# Designing a minibinder against a type I restriction modification specificity protein

The target is Type I restriction modification DNA specificity domain-containing protein.

Target sequence: MTLKNYKTAKITEVADILGRPKKGTIYPEGCIGIQVSASKGETIYLDYDQEVDSKYVVVRPRGIIPYYLHLIVQRSMPVFLHRYRQGLNISAHDIRHMDITYHLDNEIQAHIALLMRTMEGKKE

Starting binder sequence: MKEKEKKEAIEKIKKLLELALNYFKDVASNKKMAKIVEKYVKTIFSSPELLIKIANSFSKFSEEEALKELIDFLIDSASFYSFFKDIFQ

All structures and binding effects here are predicted by computation, and none is measured experimentally.

## Binder helices 3 and 4

What does L50V, in binder helix 3, do to the starting design?

The prediction hardly changes, so the starting design remains the incumbent, the best design so far. L50 packs against target L114 and L115, while the shorter valine touches L114 and T118. Either hydrophobic side chain seems to suit this patch.

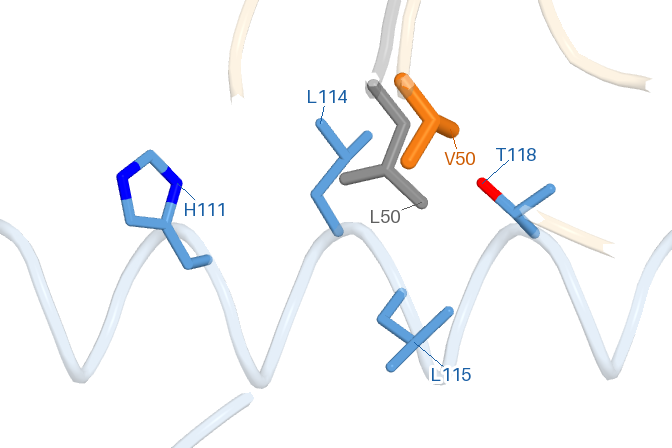
L50V beside target L114, L115 and T118, with the old side chain gray, the new one orange and target residues blue. The close-ups each come from a single predicted structure, whose polar contacts are dashed; the discussion ignores those that don't recur across predictions.

How does the binder fare with D76R and S77I in helix 4?

It comes out behind in the prediction, and both mutations are dropped. D76 hydrogen-bonds to target Y6 and forms a salt bridge with target R75, while S77 only grazes target I112, L115 and M116. Charge repulsion or crowding could be responsible, but the mutant cannot be placed reliably on the target.

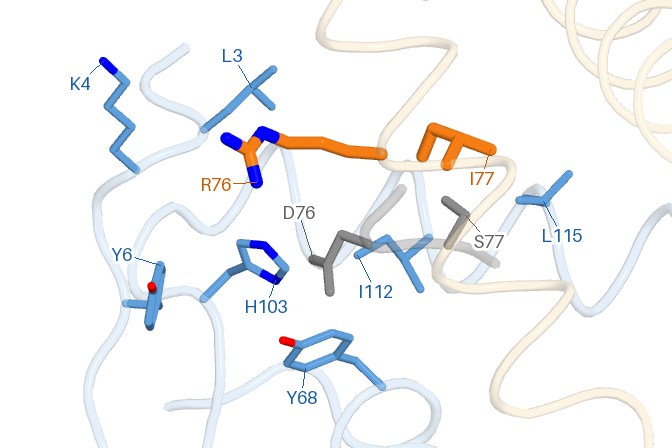
D76R and S77I with target Y6, H103, I112 and L115.

What follows from E69Y and D72E, earlier in that helix?

Predicted binding stays about level, and the incumbent stands. Both original residues merely brush the target's N-terminus. The mutant's position is uncertain, so its contacts cannot explain the result.

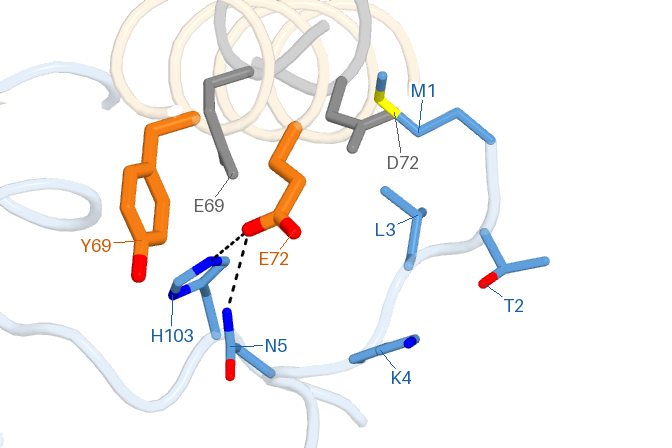
E69Y and D72E near target M1 through N5 and H103.

What happens with S77E alone?

The modelled interface deteriorates, and serine stays. No dependable pose emerges, but binder position 77 borders the hydrophobic target residues I112, L115 and M116. Both glutamate and the earlier isoleucine are larger than serine, so space may be limited, and burying a charge could add to the cost.

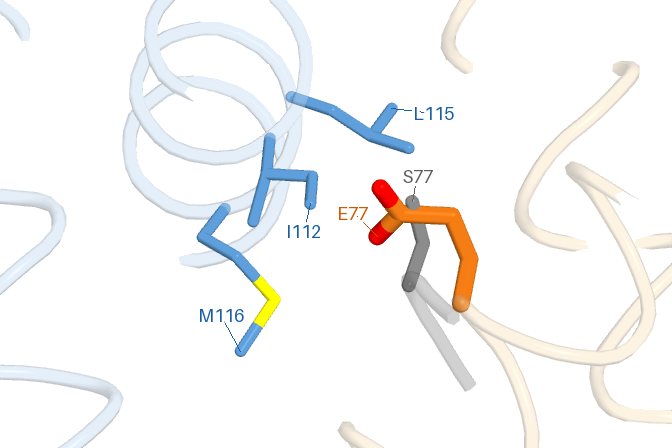
S77E beside target I112, L115 and M116.

Does K53L, in helix 3, alter the prediction?

Not appreciably, and it is not carried forward. Lysine skims target H111 and L114, whereas leucine rests against H111. That added nonpolar contact brings no clear predicted benefit.

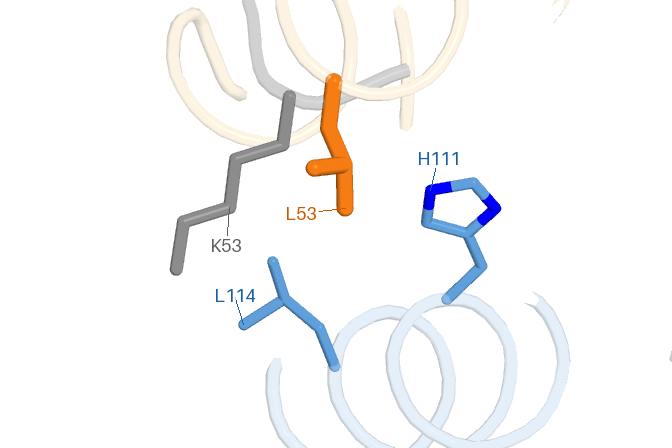
K53L with target H111 and L114.

How do E69H and F73L, both in helix 4, affect the design?

This mutant is expected to be a weaker binder and is set aside. E69 is peripheral, but F73 lies against target H111, I112 and L115. Losing its aromatic ring is a plausible cause, although the mutations come together and the new pose is unreliable.

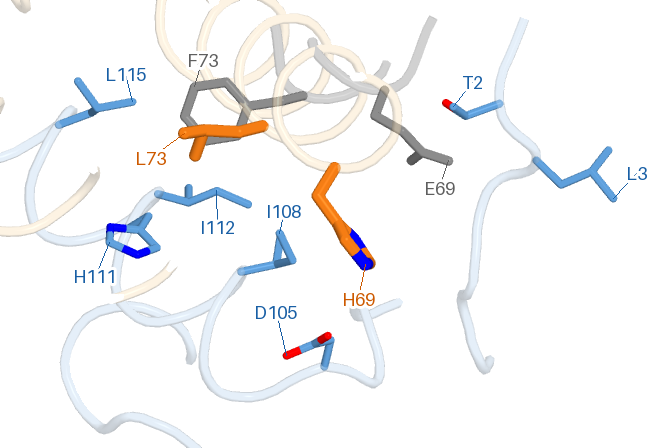
E69H and F73L near target D105, H111, I112 and L115.

What comes of I54L in helix 3?

The modelled interface improves greatly, making this mutant the incumbent. Isoleucine has no consistent target contact, but leucine reaches target H111. The two are the same size, so branching farther from the backbone probably fits the histidine ring better. Binder F73 also gains contact with target L3, and binder D76 packs against and hydrogen-bonds to target H103.

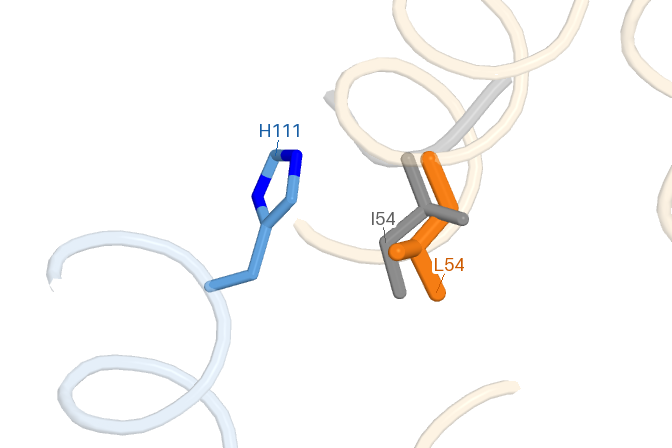
I54L beside target H111.

## The aromatic face of helix 4

With L54 in place, what do F80L and I87L do?

They are predicted to diminish binding sharply and are discarded. F80 nestles among target L71, I72, R75, I112 and M116, of which leucine retains only L71 and R75. Binder position 87 touches target E120 either way. Poorer filling of the hydrophobic patch around F80 is the likelier cause, though neither mutation is tested alone.

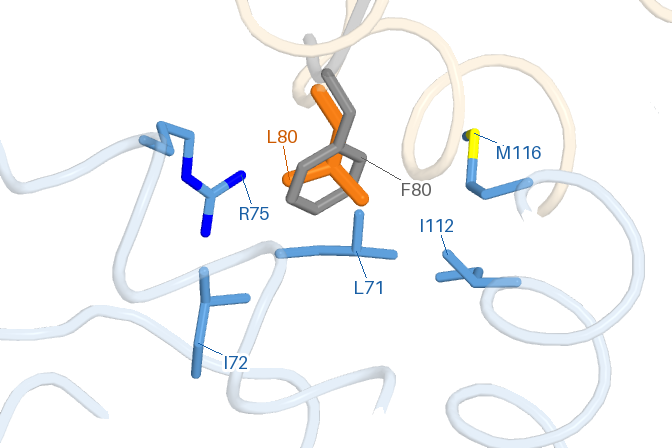
F80L among target L71, I72, R75, I112 and M116.

How does F73I compare with the incumbent?

It comes out far behind in the prediction, so phenylalanine stays. Isoleucine keeps target H111 and I112 and adds I108, but loses L3 and L115. Binder S57 also stops packing against target H111. Together with the earlier F73L mutant, this suggests that a broad ring spans the site better than a branched aliphatic side chain.

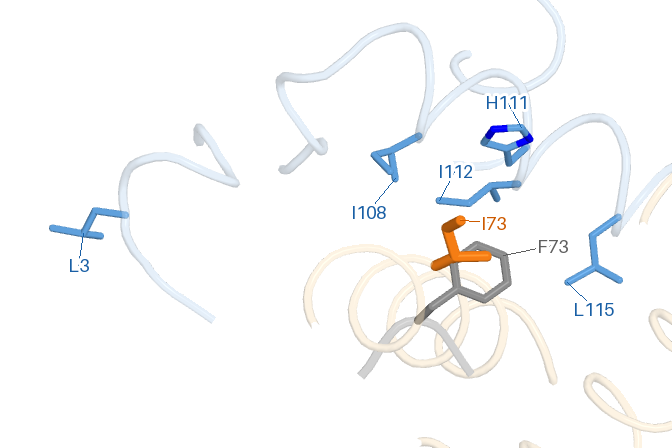
F73I with target L3, I108, H111, I112 and L115.

## The polar edge near target R75, H103 and D105

What is the effect of D76E in helix 4?

It is predicted to boost binding, and the mutant becomes the incumbent. Aspartate touches and hydrogen-bonds to target H103. Glutamate gives up that bond but lies against target L3 and H103 and forms a salt bridge with target R75. Its extra methylene may help the charge reach the arginine.

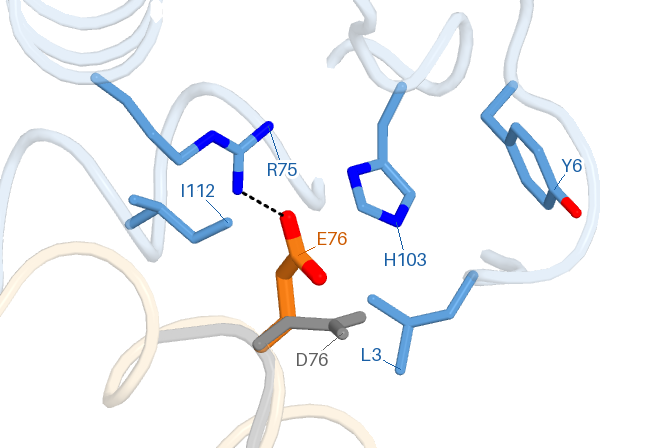
D76E near target L3, R75 and H103.

What happens when E69R and E76G are made together in that helix?

The mutant comes out ahead in the prediction, and both mutations are carried forward. E69 only grazes target L3, whereas arginine forms a salt bridge with target D105. Glycine surrenders the packing and salt bridge of E76. Meanwhile, binder D72 gains hydrogen bonds to target N5 and H103, and binder F80 reaches target Y68. The new charge pair may help, or glycine may let the helix settle closer, but their contributions cannot be separated.

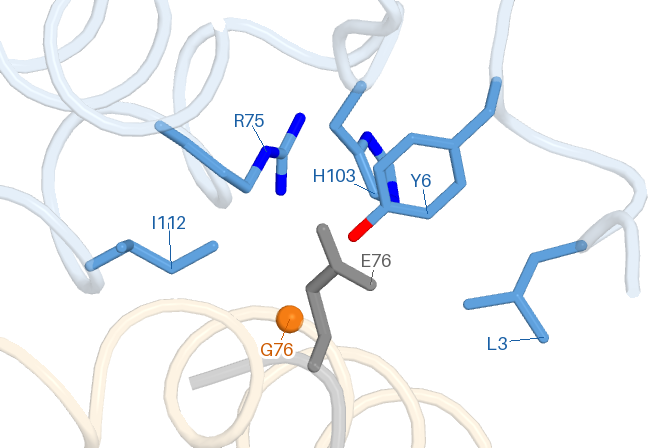
E76G with target Y6, R75, H103 and I112.

## The end of helix 4 and the surrounding interface

How does the design respond to F84H, late in helix 4?

The modelled interface is about as good as before, and the incumbent stays. F84 leans on target M116, which the more polar histidine scarcely reaches, while binder I87 gains contact with target M119. This phenylalanine appears less critical than F73.

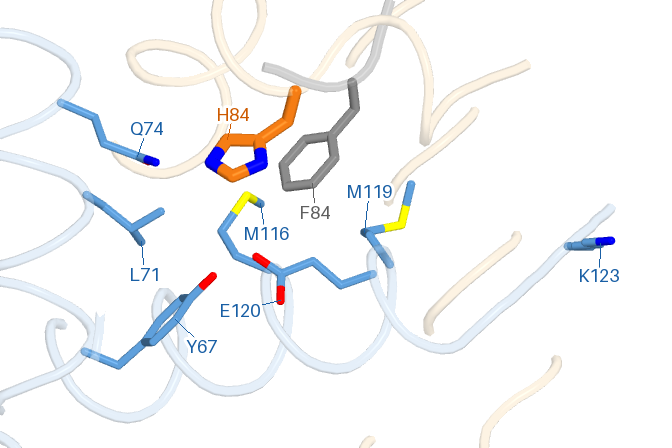
F84H near target L71, Q74, M116 and E120.

What about D72H with F84W, both in helix 4?

Predicted binding diminishes, and neither is kept. Tryptophan extends beyond target M116 to M119, E120 and K123, but histidine loses the hydrogen bonds that D72 makes to target N5 and H103. Binder T43 and E49 also lose packing. The missing hydrogen bonds may matter more than the larger ring's added reach.

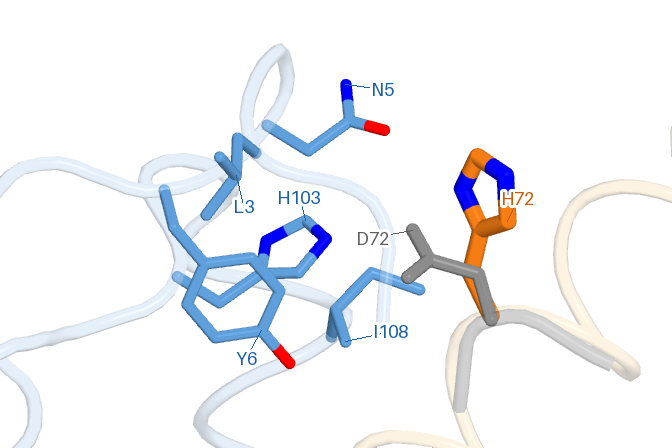
D72H beside target N5, H103 and I108.

Where does I87K, at the end of helix 4, leave the design?

It is expected to be a much weaker binder, so isoleucine remains. I87 lightly touches target M119 and K122, and lysine is similarly loose near target Q74 and K123. Elsewhere, binder T43 loses target L115 and binder E49 loses target L114, while helix 4 gains some packing. These contacts do not readily explain so large an effect.

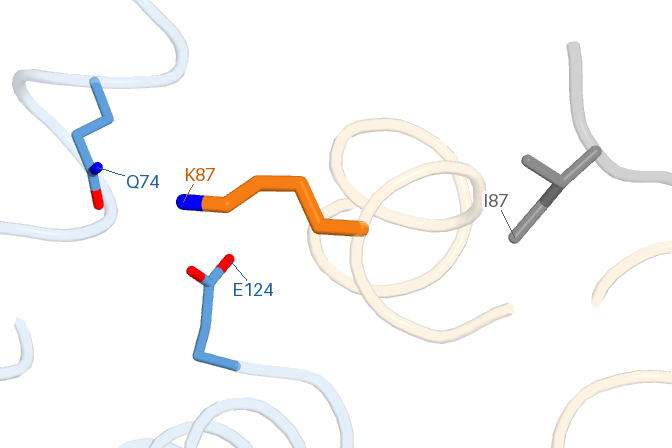
I87K near target Q74 and E124, with the old binder superimposed on the new pose.

## Around target D105, H111 and L115

What results from I44F in helix 2 combined with R69L in helix 4?

The modelled interface deteriorates severely, and the incumbent holds. I44 barely reaches target L115, while R69 pairs with target D105. Leucine cannot form that salt bridge, and phenylalanine might crowd its surroundings. With no trustworthy pose for the mutant, either explanation is tentative.

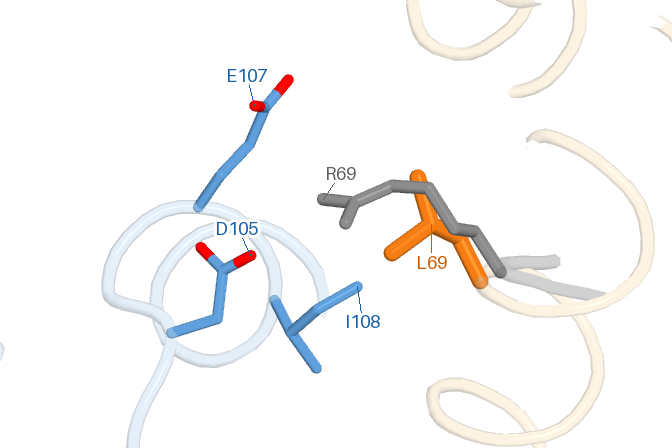
R69L with target D105, E107 and I108.

How does L54N, in helix 3, fare?

It falls behind in the prediction, and leucine is retained. L54 rests on target H111, whereas asparagine finds no steady partner. Binder K53 picks up H111, but binder S57 loses its packing there and binder K60 loses its salt bridge with target E107. Since isoleucine also does less well than leucine, both shape and nonpolar character seem to matter.

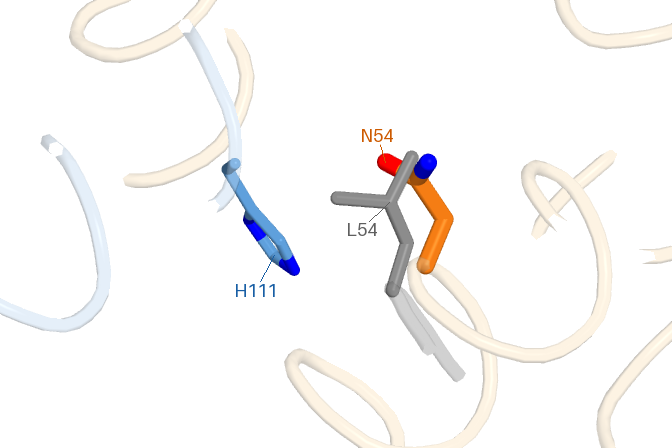
L54N beside target H111.

## Around target R75 and M116

What do S79I and F84W do together in helix 4?

Expected binding is essentially unchanged, and the pair is not adopted. S79 hydrogen-bonds to target R75, while isoleucine packs against that residue and has a backbone hydrogen bond to it. Tryptophan keeps target M116 and adds M119 and E120. This level result points toward D72H as the trouble in the earlier F84W mutant, without proving it.

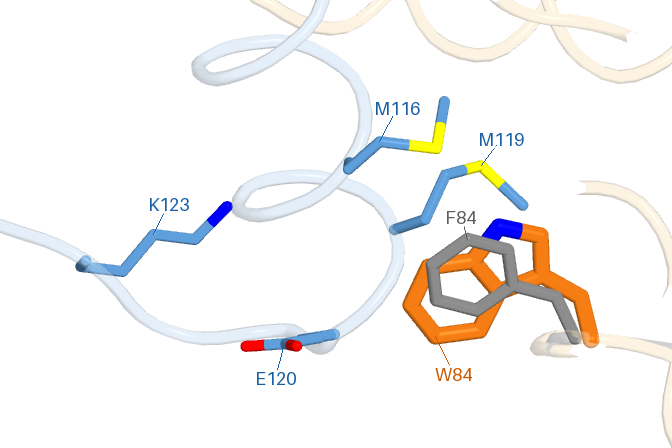
F84W with target M116, M119, E120 and K123.

## The whole interface

The best design overall carries I54L, E69R and D76G, the last reached by way of E76. It is expected to be a much stronger binder than the starting design, and its interface is modelled with confidence.

Final binder sequence: MKEKEKKEAIEKIKKLLELALNYFKDVASNKKMAKIVEKYVKTIFSSPELLIKLANSFSKFSEEEALKRLIDFLIGSASFYSFFKDIFQ

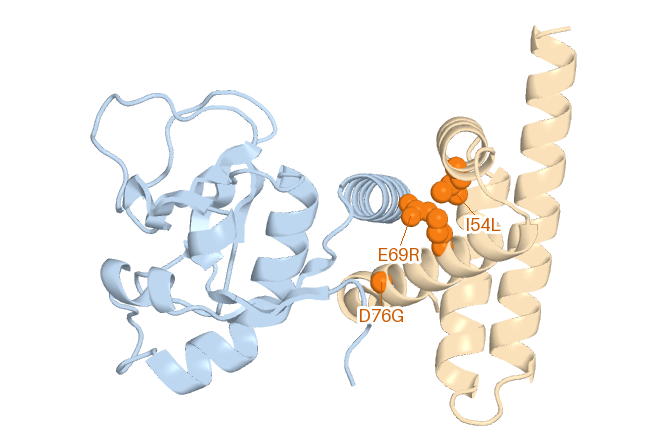
The final complex, with the target pale blue, the binder pale orange and side chains that differ from the start as orange spheres.

The predictions favor a hydrophobic core with aromatic rings at binder positions 73 and 80. F73 covers target H111, I112 and L115, and F80 sits among target Y68, L71, I72, R75 and I112. Leucine is preferred at binder position 54, against target H111. Binder Y40, T43 and L50 extend the packing along the target helix bearing L114, L115 and M119. Binder positions 50, 53 and 84 tolerate some variation.

Around that core, the predictions favor matched polar partners: binder R69 with target D105, binder D72 with target N5 and H103, and binder S57 and K60 with target E107. At binder position 76, glutamate is preferred to aspartate, and glycine does better still when accompanied by R69.

The predictions disfavor isoleucine at binder position 73, asparagine at 54, glutamate at 77 and lysine at 87. Evidence from paired mutations also argues, less firmly, against shrinking F80, placing arginine at 76, or removing the polar contacts of R69 and D72.